The surface this antibody Fv covers on a Xanthomonadaceae glutathione peroxidase is a mixed one. An acidic loop runs into a strand beside a patch of hydrophobic side chains, and a second loop carries lysine, arginine and proline.

The target sequence is: MSDTPPDRLAVNPQSPFHDADVLARGVGVRFNGIERDDVEEYSVSEGWIRVQAGKARDRRGNPMTLKLKGTVEPYFLAAK

The starting Fv is: VH: QVQLQQSGSEMARPGASVKLPCKASGDFITSNAIHWVKQRHGHGPEWIGNIYPADGDTNYAEKFKNKVTLTVDRSSRTVYMHLSRLTSEDSAVYYCTRSHGLSGLQYWGQGTSLTVSS VL: DILMTQTPLSLPVSLGDQASISCRSSQNLVDDEGYTYLEWYLQRPGQSPKLLIYKGTLRASGVPDRFSGSGSGTDFTLKISRVEAEDLGIYYCFQSFQTPQTFGGGTKLEIK

A model of the two together, with the target as the first chain:
């Protein structure tokens, strides 16, 4: 079993980076050295996280997300 | 262990106002909101509204817009729920909770029991 | 407002039974990117609600694999494969798609 989460991971089941088995283990993310609990997708190699855009909604009223560029360090919660 | 700390009990008289704290530990500055939930004894929970600690932005259920104001003090890592013009209908347990992302971790405060009586 | 309708209101079981709880939303809870804004909670007597399932199907951290969520759109199901004593309490579905966010009316899982 891998000691680190994959390079890229998404909660969106339509994403090619969705992995329900990995997500079920619990994955935490440090972003720029700070633990974040609001991450919905990340890429370590590309250096970004995707988070909810707060109150922002698209023109149809749907929730929106934002990409934030930075240093990404995912980890399994059980190992912590 | 506890990520969100609330007062245990508050008492108030009808017509008064109270200010209920929800103090976060750990990393407070996220895009995820702090939500507030009301639960009267013997009833299901009811969503009041939320506040985004990063920018102070708020959303309220219409029922609570003239009753509740949510604020944040970032320096103390505390969100406050202000309740005004209290009546016996406001007697309930009030929970704060934090939204979550892919971590699957969610923390709830232990709840504040508010009693409004003369 | 999005109405969340749960069935049944009460679900009597014996320990070890499979249990199935239904939740129907009055509007689609899936956004254009495929995210489902549906959660399941358990509230035991005297406790705050505990998250079991988020994004419709994902188990929250520390939740046993006997809990599973399924469904999409407006129809959602929570299943418990083998009920244990610690699973007794009131189950709520919850939508975070639209303000106001709303809970279902609850389903009490109790011993026959």
């Amino acid at each position: 079993m891998s000691d680190t989460p994959p390079d890229r991971l998404a909660v969106n089941p339509q994403s090619p980076f969705h992995d329900a088995d990995v997500l079920a283990r619990g994955v935490g993310v440090r972003f720029n050295g700070i633990e974040r609990d609001d991450v919905e997708e990340y890429s370590v190699s590309e250096g970004w996280i995707r988070v909810q855009a707060g109150k922002a909604r698209d023109r149809r009223g749907n929730p929106m997300t934002l990409k934030l560029k930075g240093t990404v360090e995912p980890y399994f919660l059980a190992a912590k | 262990q506890v990520q969100l700390q609330q007062s245990g009990s508050e008492m108030a008289r009808p017509g008064a106002s109270v200010k209920l704290p929800c103090k976060a530990s750990g990393d407070f500055i996220t895009s995820n909101a702090i939500h507030w939930v009301k639960q009267r004894h013997g009833h299901g929970p009811e969503w009041i509204g939320n506040i985004y600690p990063a920018d102070g932005d708020t959303n309220y259920a219409e029922k609570f817009k003239n009753k509740v104001t949510l604020t944040v003090d970032r320096s103390s890592r505390t969100v406050y729920m202000h309740l005004s013009r209290l009546t016996s209908e406001d007697s309930a347990v009030y929970y704060c909770t934090r939204s979550h992302g892919l971590s699957g971790l969610q923390y709830w405060g232990q709840g504040t029991s508010l009693t409004v009586s003369s | 407002d999005i109405l969340m309708t749960q069935t049944p209101l009460s679900l009597p079981v014996s320990l070890g039974d499979q249990a199935s709880i239904s939740c129907r939303s009055s509007q689609n809870l899936v956004d254009d990117e495929g995210y489902t804004y549906l959660e399941w909670y358990l509230q035991r007597p005297g406790q705050s609600p505990k998250l079991l399932i988020y994004k419709g199907t994902l188990r929250a951290s520390g939740v046993p694999d006997r809990f599973s969520g399924s469904g999409s759109g407006t129809d959602f199901t929570l299943k418990i494969s083998r009920v244990e004593a610690e699973d007794l309490g009131i189950y709520y579905c919850f939508q975070s798609f639209q303000t106001p966010q709303t809970f279902g009316g609850g389903t009490k899982l109790e011993i026959k």

Every structure and binding effect here is computed, and none is measured. Antibody residues are marked VH or VL and numbered sequentially along each chain, while unmarked residues belong to the target. Each mutant is compared with the parent sequence, the best design so far.

The first mutant combines VH D57W with VH L102W, and its predicted binding is far worse than that of the parent sequence. VH L102, in CDR-H3, normally nestles among target L9, V11, L23, V39 and Y42, while VH D57 rests against target K55. Tryptophan may be too bulky for the hydrophobic patch, but the mutant has no reliable pose, and either mutation could be responsible. Both are dropped.

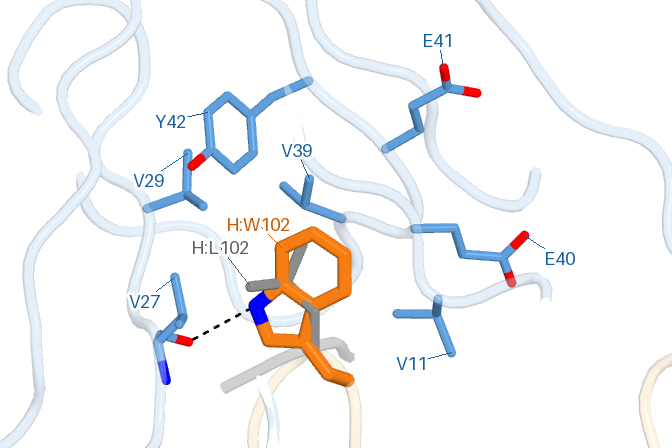
VH L102W near target V11, V39 and Y42, with the old side chain in gray, the new one in orange and target residues in blue. In every panel, a dashed line is a polar contact in that particular model; a bond that most other predictions lack is treated as absent in the text.

The mutant with VH D27A and VL K55L is predicted to lose a great deal of affinity. In the parent sequence, VH D27 lies against I34 and E35, and VL K55 touches V11 and forms a salt bridge with E40. Removing a positive charge from beside an acidic surface is a plausible cause, though the mutant cannot be placed on the target with any certainty. Neither mutation is kept.

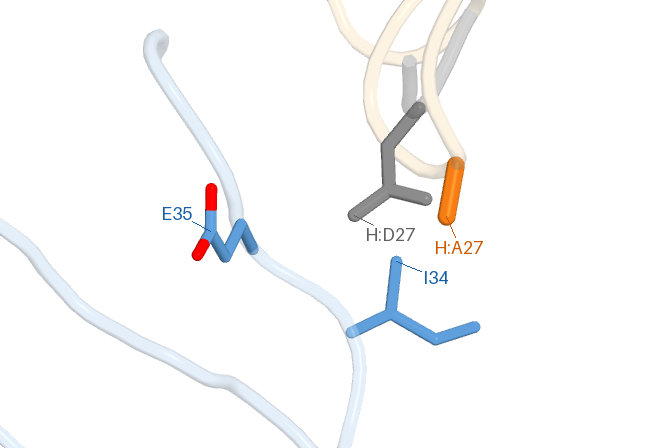
VH D27A beside target I34 and E35, with the mutant laid onto the earlier design's pose.

Following VH N59Y and VL F97W, the modelled complex shows essentially unchanged binding. The tyrosine leans on target K55 as the asparagine does. The tryptophan inherits the phenylalanine's packing against N62 and P63, along with its backbone hydrogen bond to R57. The larger side chains find no new partners, and the parent sequence stays.

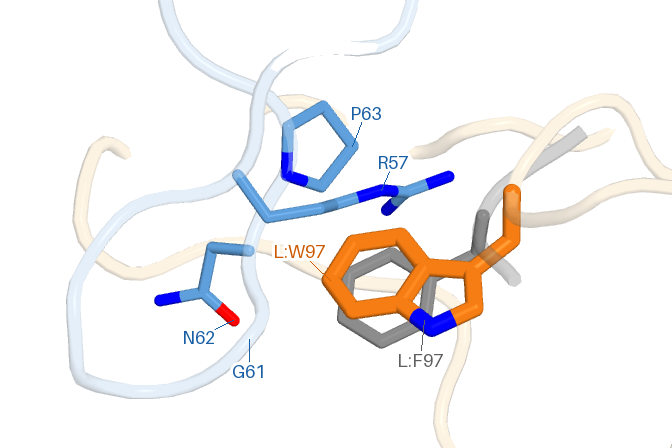
VL F97W with target R57, N62 and P63.

For VH S31G with VL G34S, predicted affinity is roughly flat. Glycine at VH 31 gives up hydrogen bonds to D38 and the backbone of Q52, while the new VL serine settles against Q14. The changes may offset each other, or these bonds may be worth little, since polar groups can also bond to water. The pair is set aside.

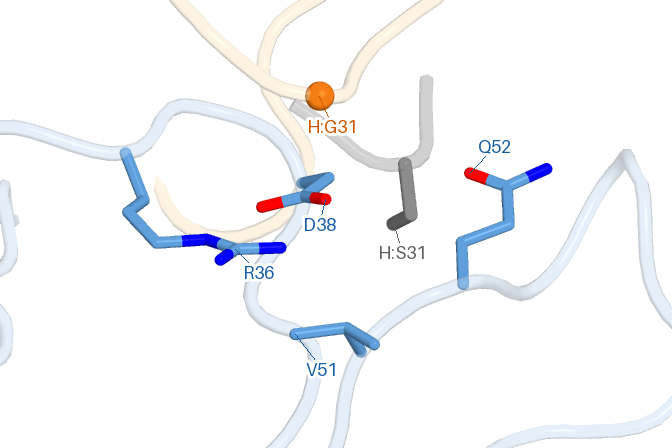
VH S31G with target R36, D38 and Q52.

Here's the deal with VH T58R plus VL F97Q: the mutant is expected to bind about as well as the parent sequence. VH 58 bonds to target K55 through its backbone, which arginine can do just as threonine does. Glutamine at VL 97 only grazes R57 and N62, so the lost aromatic packing appears dispensable. Neither mutation carries forward.

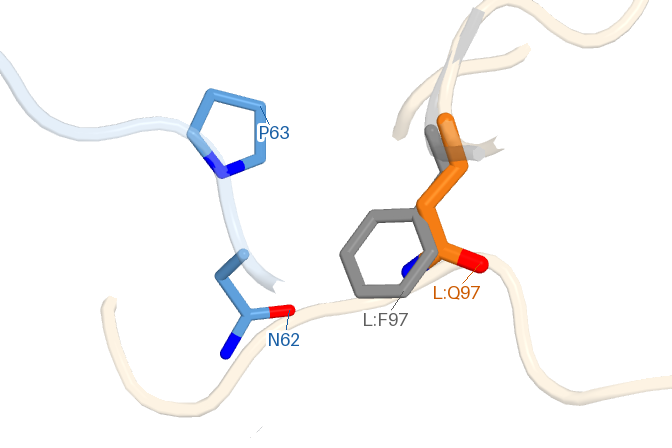
VL F97Q beside target N62 and P63.

If the antibody acquires VH Y52F and VL F97L, the complex is predicted to be about as stable as before. Without its hydroxyl, VH 52 loses a hydrogen bond to the G54 backbone, but the ring lies against target G54 and K55. The leucine holds on to N62 alone, and VH F28 and VH I29 gain contacts around E35 that may compensate. The parent sequence is unchanged.

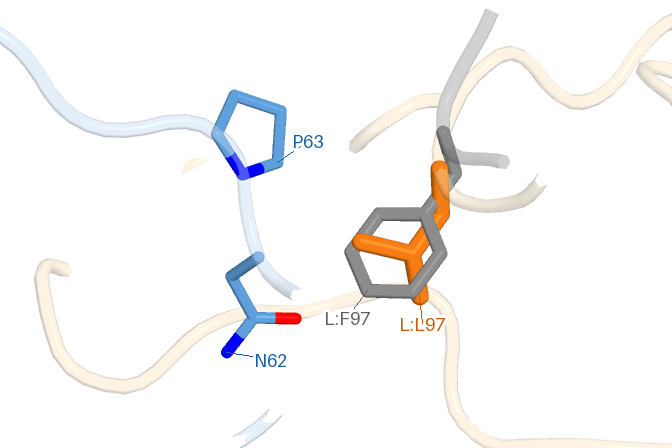
VL F97L beside target N62 and P63.

Set against the parent sequence, VH L105T with VL D32S comes out about equivalent in computed binding. Threonine largely lets go of L77. VL D32 has mixed surroundings, forming a salt bridge with R60 while sitting near the negative D58. Serine trades both the attraction and the repulsion for a hydrogen bond to D58, perhaps an even exchange. These mutations are left behind.

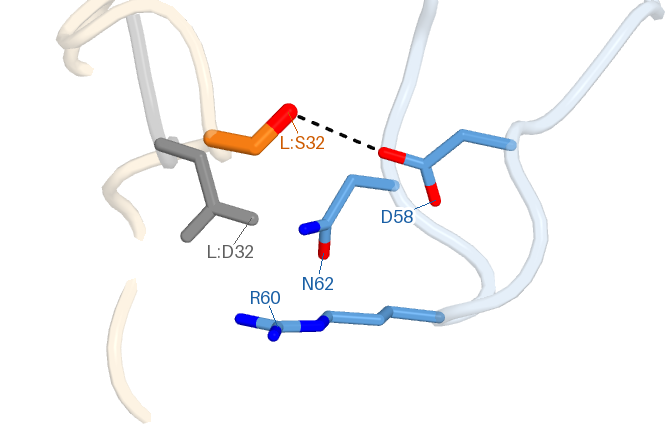
VL D32S among target D58, R60 and N62.

The mutant with VL L58V and VL S61M is predicted to gain a great deal of affinity. Both sites are in CDR-L2. The serine hardly reaches L77, whereas the longer methionine lies across R25, G26 and L77, and valine shifts the contact at VL 58 from V11 to H18 and L23. Burying more surface with nonpolar side chains probably helps, although the two mutations cannot be separated and VH hydrogen bonds around D37 also rearrange. This becomes the parent sequence.

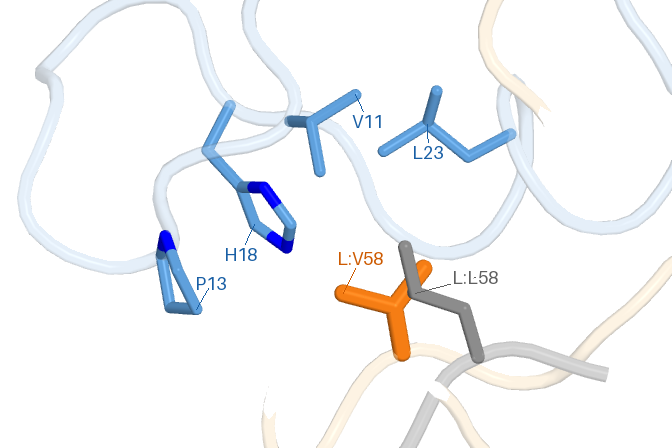
VL L58V with target V11, P13, H18 and L23.

After VH H100Y and VL D31N, the complex shows improved predicted binding. In CDR-H3, the histidine touches E35 and L77 and bonds to Y75, while the tyrosine lies against D37. In CDR-L1, the aspartate simply rests on N62, while the asparagine bonds to the P63 backbone. An amide can donate a hydrogen bond to a backbone carbonyl, as a carboxylate cannot, which may explain part of the gain. Nearby VL E33 also picks up T65. Both mutations are kept.

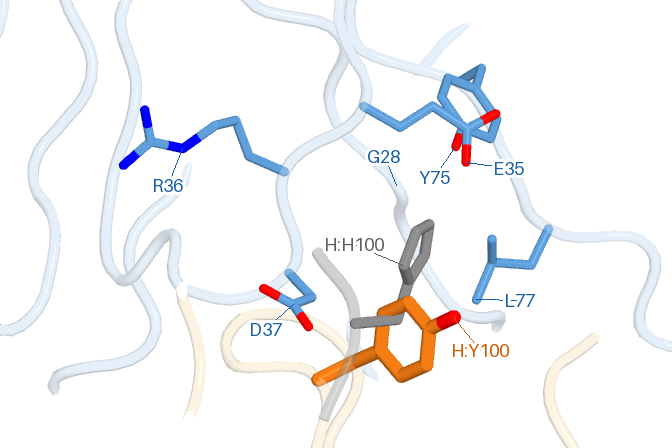
VH H100Y with target E35, D37, Y75 and L77.

With VH L102V and VL E33A, predicted affinity is sharply down. The leucine reaches V11, L23, V27, V39 and Y42, and the glutamate makes hydrogen bonds with N12 and T65. Valine may be too short to fill the hydrophobic patch, and alanine has no polar side chain to offer T65. With no trustworthy pose for the mutant, both explanations are tentative. The parent sequence stays.

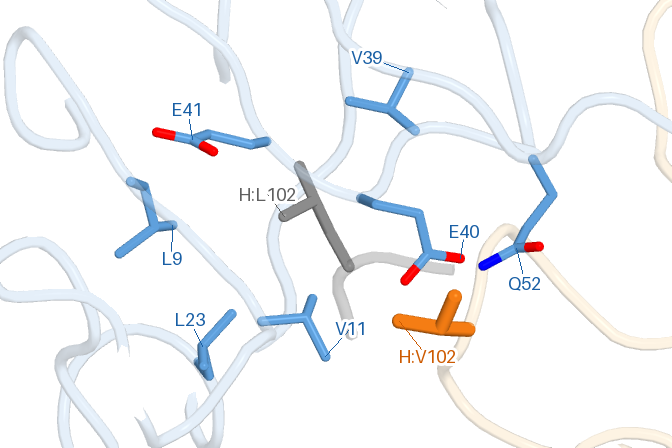
VH L102V near target L9, V11, L23 and V39, with the mutant laid onto the earlier design's pose.

As for VH S99K plus VH G101N, this mutant is expected to bind the target better. Glycine at VH 101 offers only a backbone hydrogen bond to D37. Asparagine keeps it and adds bonds to E40 and the D38 backbone, fitting a neutral polar group into the acidic stretch. The lysine, like the serine before it, only brushes D37, so the contacts point toward the asparagine, though added positive charge could help from a distance. Both join the parent sequence.

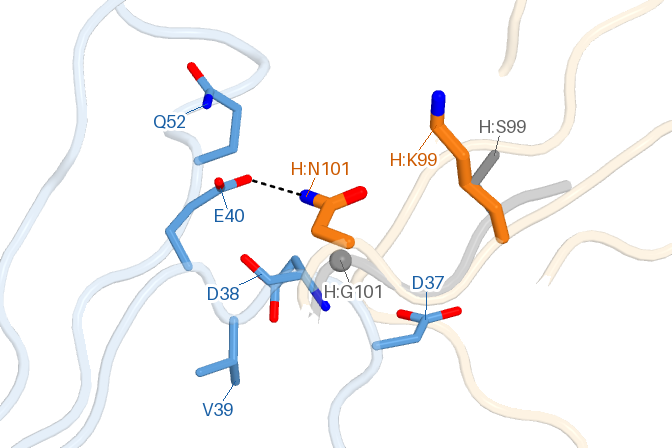
VH G101N and VH S99K with target D37, D38, V39 and E40.

Should the antibody take on VH Y52V and VL Y35K, the modelled complex is less stable. Valine loses the tyrosine's contact with G54 and finds no lasting replacement. At VL 35, a ring spread across N12, E40 and T65 gives way to a lysine that touches N12 and forms a salt bridge with E40. The new charge pair apparently cannot repay the lost packing, and the mutant is discarded.

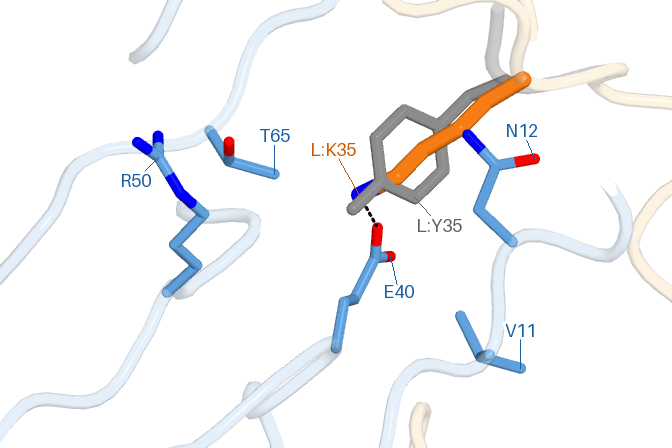
VL Y35K with target N12, E40 and T65.

Compared with the parent sequence, the combination of VH N32S, VH L102F and VL Q101Y is predicted to bind better. Phenylalanine retains the leucine's contacts with L9, L23, V27 and Y42 and its backbone bond to V39, and it extends the packing to A10, V11, V39 and E40. A flat ring may fill this patch well, where valine seems too small and tryptophan too large. The serine maintains hydrogen bonding to D37, and the tyrosine bonds to R57 from a previously idle CDR-L3 position. VH K99 also now pairs with E40. No single mutation can claim the gain, and all three carry forward.

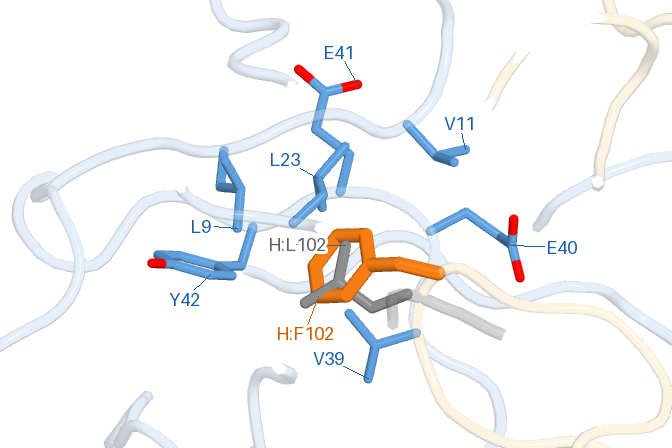
VH L102F among target L9, V11, L23, V39 and Y42.

The mutant with VH S103N and VL Y37M is expected to lose affinity. VL Y37 bonds to Q52 and presses against Q52 and P63, and methionine sustains none of this. The asparagine makes its own bond to Q52, where the serine only skims E40, but CDR-H1 loses contacts with R36 and D37. The losses seem to outweigh the gains, so the parent sequence stands.

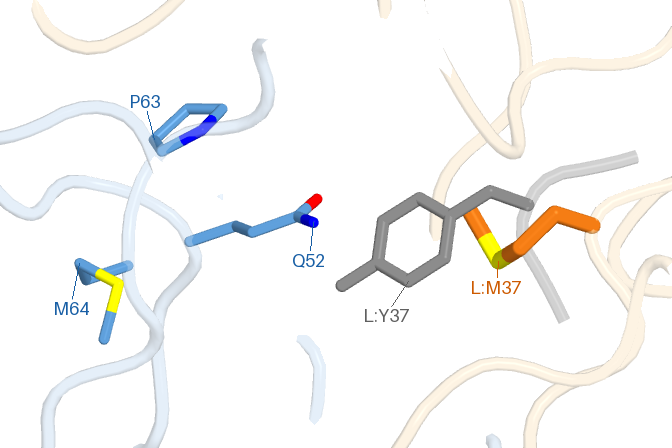
VL Y37M with target Q52, P63 and M64.

Following VH Y52D and VL Y54I, computed binding is about the same. Aspartate exchanges the hydrogen bond to the G54 backbone for a salt bridge with target K55. Isoleucine, at a framework position, stays against V11 but loses the bond to E40, which gains a salt bridge from VL K55. Each loss appears to be covered, and neither mutation is adopted.

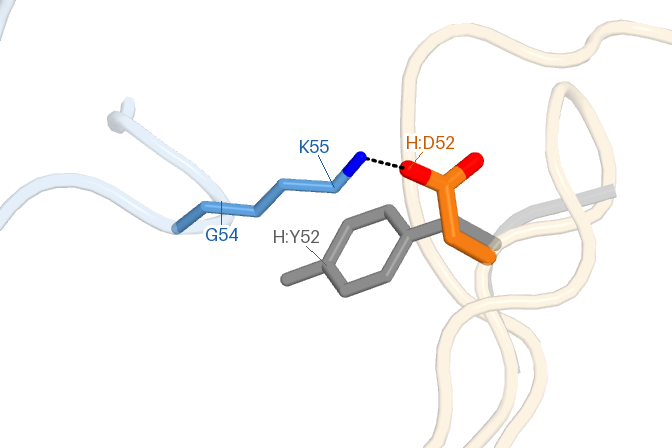
VH Y52D beside target G54 and K55.

The best design overall therefore carries VH N32S, VH S99K, VH H100Y, VH G101N and VH L102F, together with VL D31N, VL L58V, VL S61M and VL Q101Y. Its interface is modelled with confidence, and it is predicted to bind far better than the starting Fv.

Its sequence is: VH: QVQLQQSGSEMARPGASVKLPCKASGDFITSSAIHWVKQRHGHGPEWIGNIYPADGDTNYAEKFKNKVTLTVDRSSRTVYMHLSRLTSEDSAVYYCTRKYNFSGLQYWGQGTSLTVSS VL: DILMTQTPLSLPVSLGDQASISCRSSQNLVNDEGYTYLEWYLQRPGQSPKLLIYKGTVRAMGVPDRFSGSGSGTDFTLKISRVEAEDLGIYYCFQSFQTPYTFGGGTKLEIK

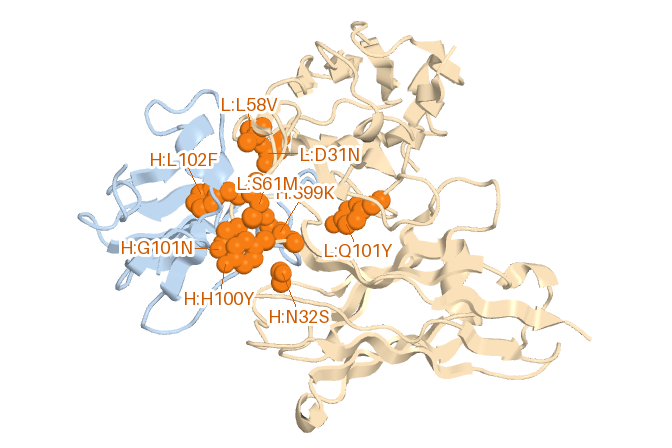
The whole final complex, with the target in pale blue, the antibody in pale orange and side chains that differ from the start as orange spheres.

So what does this target want? The predictions favor an interface centered on CDR-H3, with phenylalanine at VH 102 filling the patch around L9, V11, L23 and Y42. Along the acidic stretch from D37 to E40, they favor hydrogen bond donors and positive charge: serine at VH 32, asparagine at VH 101, arginine at VH 98 and lysine at VH 99, with tyrosine at VH 100 packed alongside.

On VL, the favored design places valine at VL 58 near H18 and methionine at VL 61 against G26 and L77. Asparagine at VL 31 and tyrosine at VL 101 supply hydrogen bonds to the loop bearing R57 and P63. There is more freedom at VL 97, and VH 52 tolerates replacements that stay in touch with target G54 or K55.

The predictions argue against tryptophan or valine at VH 102, against removing the tyrosines at VL 35 and VL 37, and against replacing VL K55 or VL E33 with nonpolar side chains. Each of these warnings comes from a mutant with two mutations, so the partner mutation may account for some or all of the predicted loss.